# Designing a nanobody against a PemK/MazF family toxin

The target is a bacterial type II toxin-antitoxin system PemK/MazF family toxin.

Target sequence: MKTVNRGEVWMVDTPAGDKPFVVVSNQQRNRSLDTVLCARITTSPKRPSLPSVVPIEDRSGAVVGRVLCDDVLQLDKGQLLRRTAAFAPREMSRICDGLNAALACT

Starting nanobody, numbered sequentially along the chain: EVQLVESGGGLVQPGGSLRLSCAASGGGISYDIVGWFRQAPGKEREFVAAINRSDGSTAYADSVKGRFTISADNSKNTAYLQMNSLKPEDTAVYYCAKQLLDDYWDWGQGTLVTVSS

All structures and binding changes here were predicted by computation, and none was confirmed by measurement.

## CDR1 and its neighbouring loops

Under G28Y and D102E, predicted affinity for the target went down. In the starting template, G28 in CDR1 made a backbone hydrogen bond with target A88, and D102 in CDR3 rested against target T43. The variant could not be placed reliably, so its contacts offered no explanation, and the template stayed.

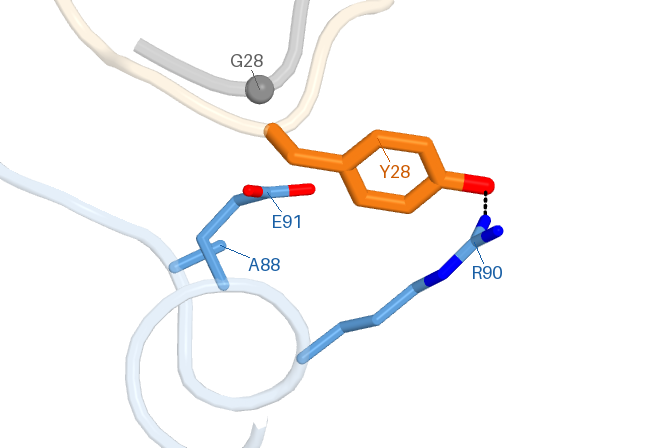
G28Y near target A88, R90 and E91, with the old side chain gray, the new one orange and target residues blue. These views use one predicted model apiece and draw its polar contacts as dashes; the text follows the consensus of the predictions, so the two can differ.

Expected affinity with S30D and S54D was badly compromised. S30 had shared a backbone hydrogen bond with target A86, while S54 in CDR2 lay against target R83. An aspartate near an arginine sounds attractive, but the model found no convincing arrangement for this more acidic nanobody.

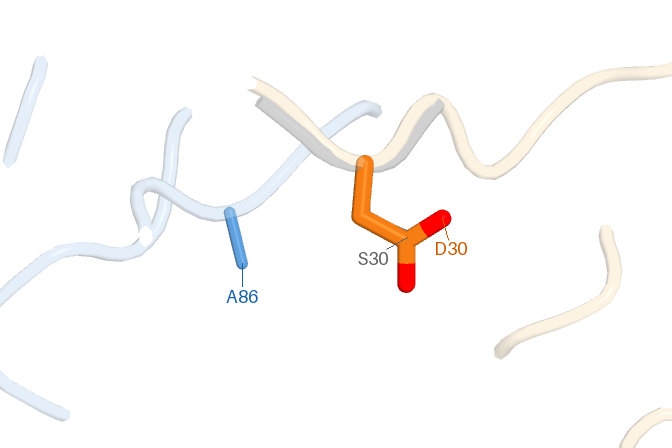
S30D beside target A86.

When D32N and D102E were introduced, the prediction was much looser binding, with no dependable structure. D32 in CDR1 had formed a salt bridge with target R83 and hydrogen bonds to the backbone of target T84 and A85. Asparagine keeps the shape but drops the charge, which may have mattered, although D102E came along too.

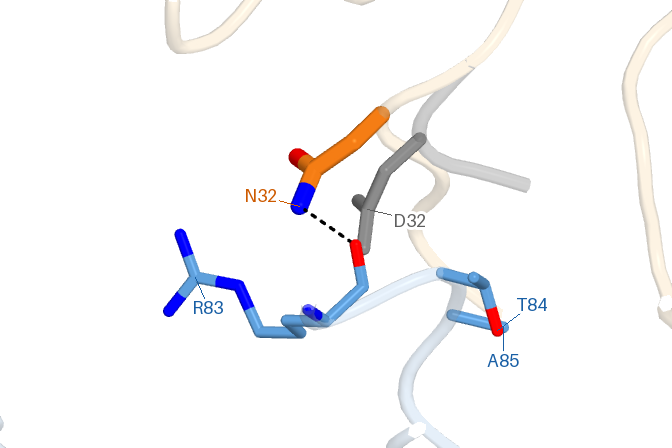
D32N with target R83, T84 and A85.

I29V with D32P: a much worse predicted binder. I29 had nestled against target A85 and F87, and valine has less reach. Proline removes both the charge of D32 and its backbone NH, plausibly disrupting the pairing with the target's strand. The geometry of this complex was uncertain.

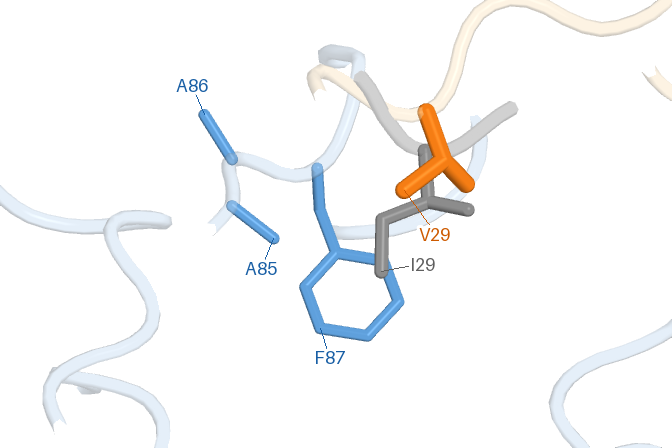
I29V near target A85, A86 and F87, with the variant laid onto the earlier design's pose.

Under G26S and G28E, computed affinity held about steady. Binder position 26 only grazed target R59 either way. E28 kept the backbone bond to target A88, and added a hydrogen bond to the backbone of target E57 and a salt bridge with target R94. It also pressed against target E91, whose like charge may have cancelled those gains. The starting design remained the template.

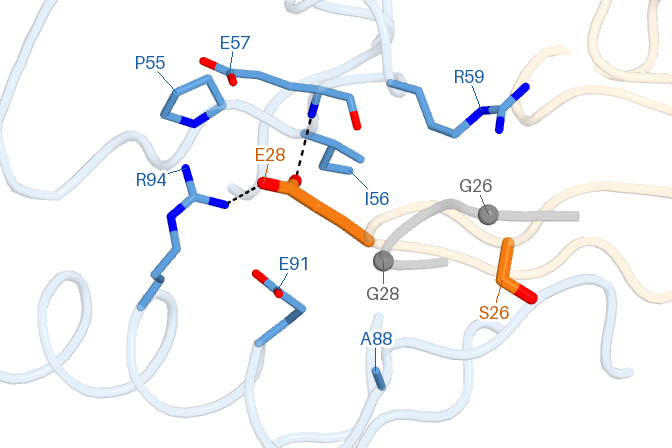
G28E and G26S among target E57, R59, A88, E91 and R94.

For G27E and D32K, predicted affinity fell sharply, and no trustworthy complex emerged. G27 had merely brushed target R59. Lysine at binder position 32 would turn the attraction to target R83 into repulsion, a likely cost that could not be separated from the effect of G27E.

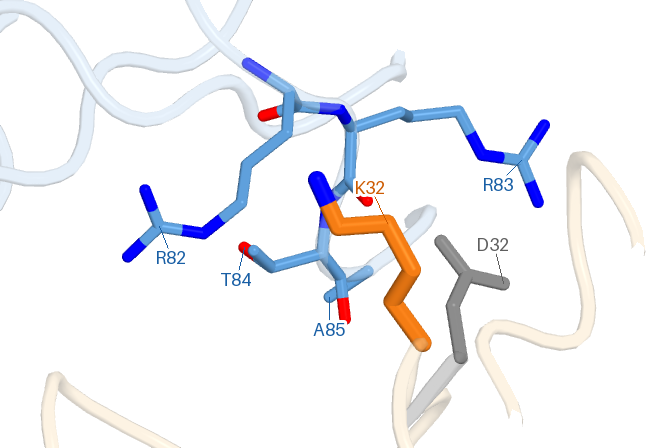
D32K near target R82, R83, T84 and A85, with the variant laid onto the earlier design's pose.

With Y31I and S54D in place, the model gave much looser binding and could not settle on a placement. Y31 had sat lightly against target V64, T84 and A85. S54D had now appeared in both this setback and an earlier one, casting suspicion on an acid there, though it was never tried alone.

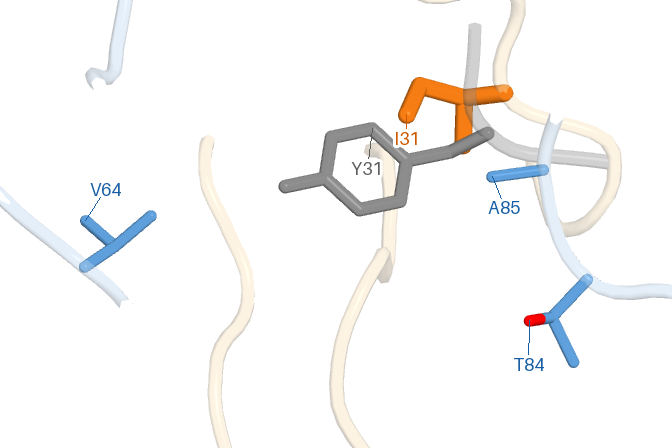
Y31I facing target V64, T84 and A85.

## CDR3 and the strand contacts

G27A with D102G: a much better predicted binder, and the new template. A27 made no lasting target contact, and G102 only skimmed target T43, where the aspartate had rested. The gains came elsewhere: binder I29 met target E91, Y31 settled onto target A85, and L101 reached target I56. Meanwhile, G28 lost its bond to target A88, and I29 left target A85. Perhaps the loops reseated, helped by a stiffer CDR1 or a more flexible, less acidic CDR3.

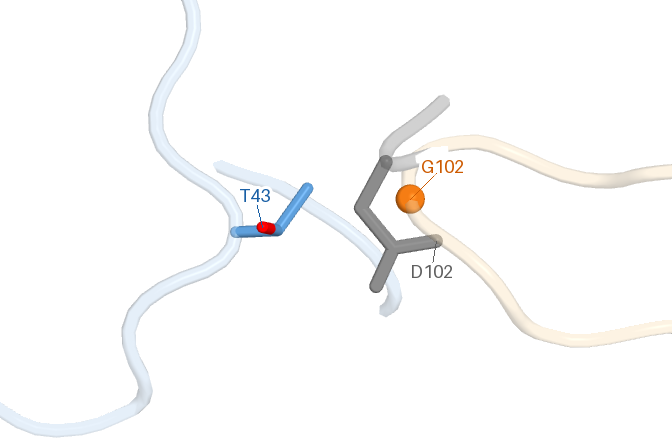
D102G beside target T43.

Under Y31L and L101F, expected affinity went down steeply. L31 kept only a faint touch on target T84 and A85, where tyrosine had sat firmly on A85. L101 had fitted against target I56 and V64, whereas F101 gave up V64 and spread toward target P20, I41 and T43. Reaching more residues apparently did not make for a better fit.

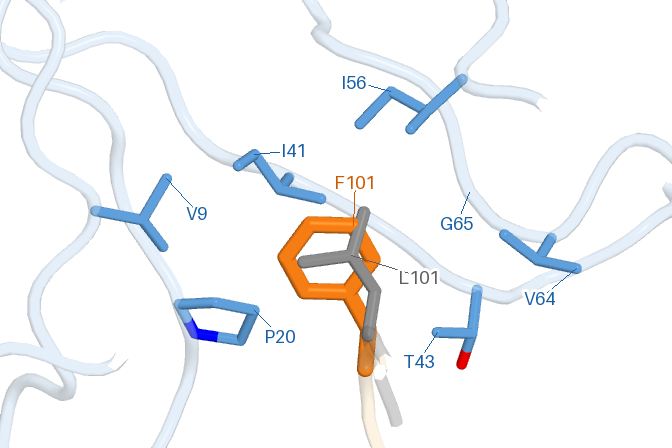
L101F among target P20, I41, T43, I56 and V64.

Predicted affinity for D32Y with N52E was severely compromised, and the binder's position was unresolved. Tyrosine could not reproduce the salt bridge from D32 to target R83. N52 in CDR2 had hydrogen bonded to the backbone of that same arginine, a role the longer glutamate might not fill.

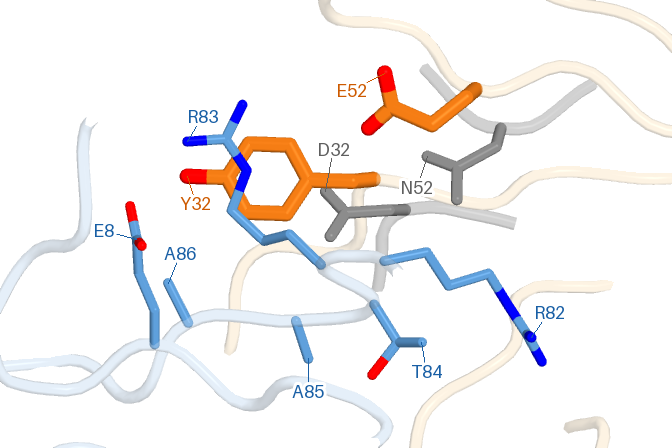
D32Y and N52E around target R82, R83, T84 and A85.

Introducing I33Y and G102I led to much looser computed binding. I33 had been at the fringe of target T84, and G102 at the fringe of target T43. Both substitutions added bulk that may not have fitted, but no credible structure was available to show it.

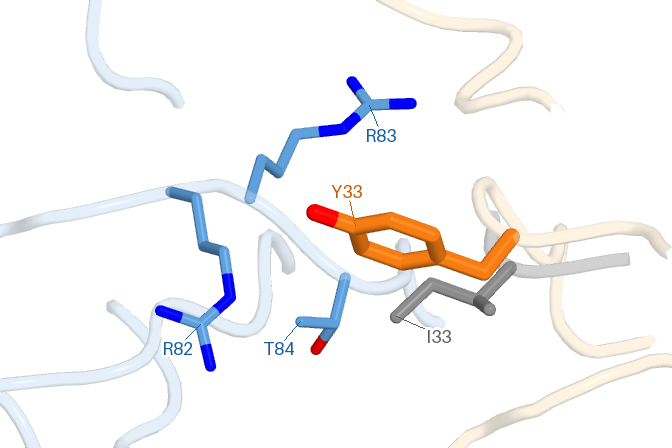
I33Y near target R82, R83 and T84.

I29Q with I33T: a far worse binder in the prediction, again without a reliable placement. I29 had leaned on target F87 and E91, and a polar glutamine would probably suit the aromatic ring less well. Threonine also made binder position 33 more polar, so either change could have contributed.

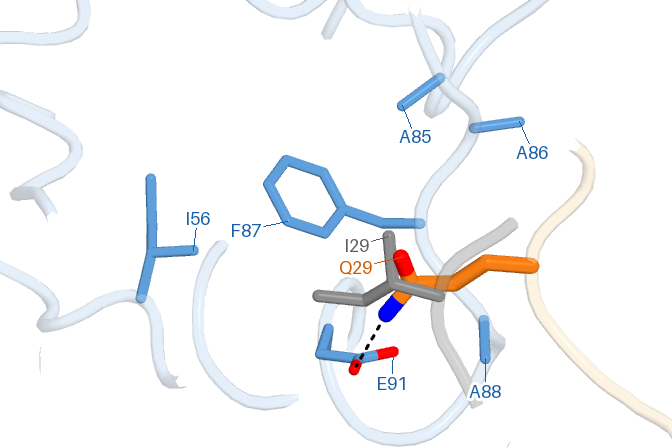
I29Q with target I56, A85, F87 and E91.

## Around the target's D58, R59 and R83

Under S30D and L100K, modelled affinity dropped a long way. D30 preserved the backbone bond with target A86. K100 formed a salt bridge with target D58, which the leucine had only brushed, but binder L101 lost target V64 and I29 shifted from target E91 to A85. The bridge may have come at the expense of packing, and S30D had also featured in an earlier large loss.

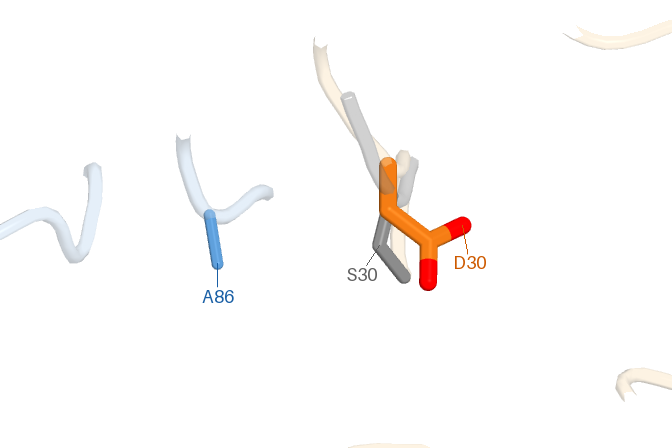
S30D next to target A86.

With S30V and Y104K, predicted affinity improved, and both were carried forward. V30 kept the backbone bond to target A86, and valine's preference for extended conformations may have suited that pairing. In CDR3, Y104 had lacked a stable contact, while K104 formed a salt bridge with target D58. Binder S54 stopped resting against target R83. Either substitution could have driven the gain.

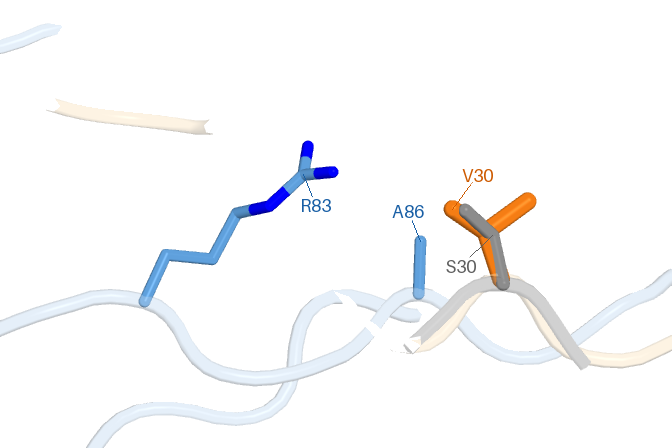
S30V with target R83 and A86.

Adding Y31W and S54H gave tighter computed binding, and this pair joined the template. W31 covered target A85, as tyrosine had, with a broader ring. S54 had been hydrogen bonded to the backbone of target R83, whereas H54 lay against target W10 and R83, both good partners for a flat ring. Binder L101 also gained target I41 and D106 met target R59, while E1 left target D58.

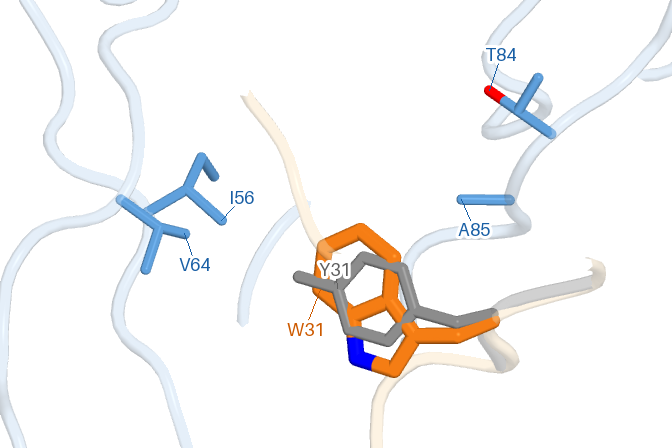
Y31W near target I56, V64, T84 and A85.

G28S with D106S: a worse predicted binder. S28 made only glancing contact with target A86, A88 and E91, little more than glycine's light touch on A88. In CDR3, D106 had formed a salt bridge with target R59, and serine held no contact there. That lost charge pair seemed the likelier cause.

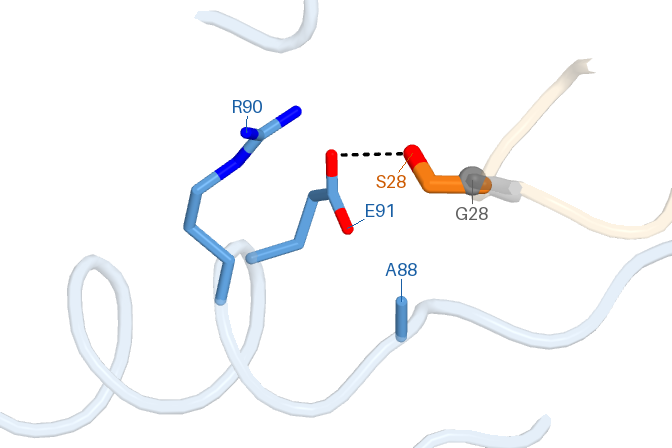
G28S near target A88, R90 and E91.

Under D32W and L101I, expected affinity went down sharply. W32 kept the backbone pairing with target T84, but lost the salt bridge to target R83 and the other hydrogen bonds. I101 retained target I41 but traded I56 and V64 for P20, T43 and F87. Binder H54 also left target W10, and D106 lost target R59, suggesting that the disturbance spread across the interface.

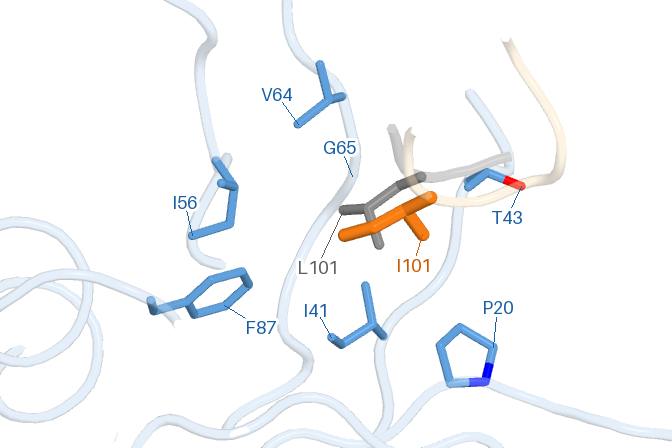
L101I among target P20, I41, T43, I56, V64 and F87.

## The whole interface

The best design carried G27A, S30V, Y31W, S54H, D102G and Y104K. It was predicted to bind far better than the start, with a confidently modelled interface. In that model, binder K104 lay against target V64 and its earlier salt bridge to D58 was absent.

Best sequence: EVQLVESGGGLVQPGGSLRLSCAASGAGIVWDIVGWFRQAPGKEREFVAAINRHDGSTAYADSVKGRFTISADNSKNTAYLQMNSLKPEDTAVYYCAKQLLGDKWDWGQGTLVTVSS

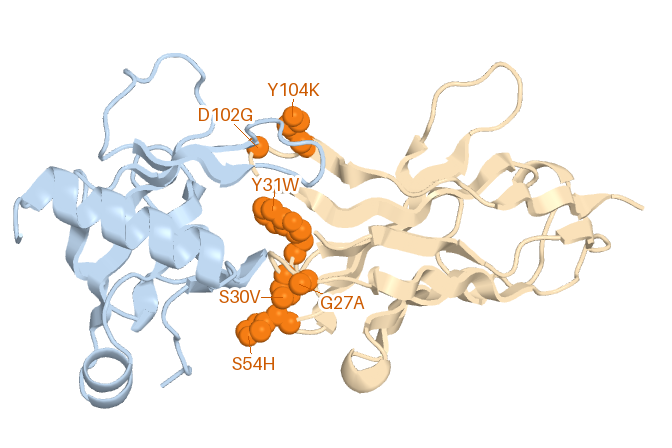
The final complex, with the target pale blue, the binder pale orange and side chains that differ from the start as orange spheres.

The predictions favor a binder whose CDR1 pairs with the target's strand from R83 to A86. At its centre they favor aspartate at binder position 32, bridging to target R83, with N52 holding that arginine's backbone. Around it, they favor I29 against target F87 and E91, valine at 30, a large aromatic at 31 over target A85, and histidine at 54 against target W10 and R83. In CDR3, they favor leucine at 101 on the target's hydrophobic I41, I56 and V64, glycine at 102, lysine at 104, and an acid at 106 for target R59.

They argue against replacing D32, I29 or L101, putting aspartate at binder positions 30 or 54, using smaller aliphatic residues at 31, or chasing a salt bridge at the cost of hydrophobic packing. Because substitutions always came in pairs, each of these single-position preferences remains an inference.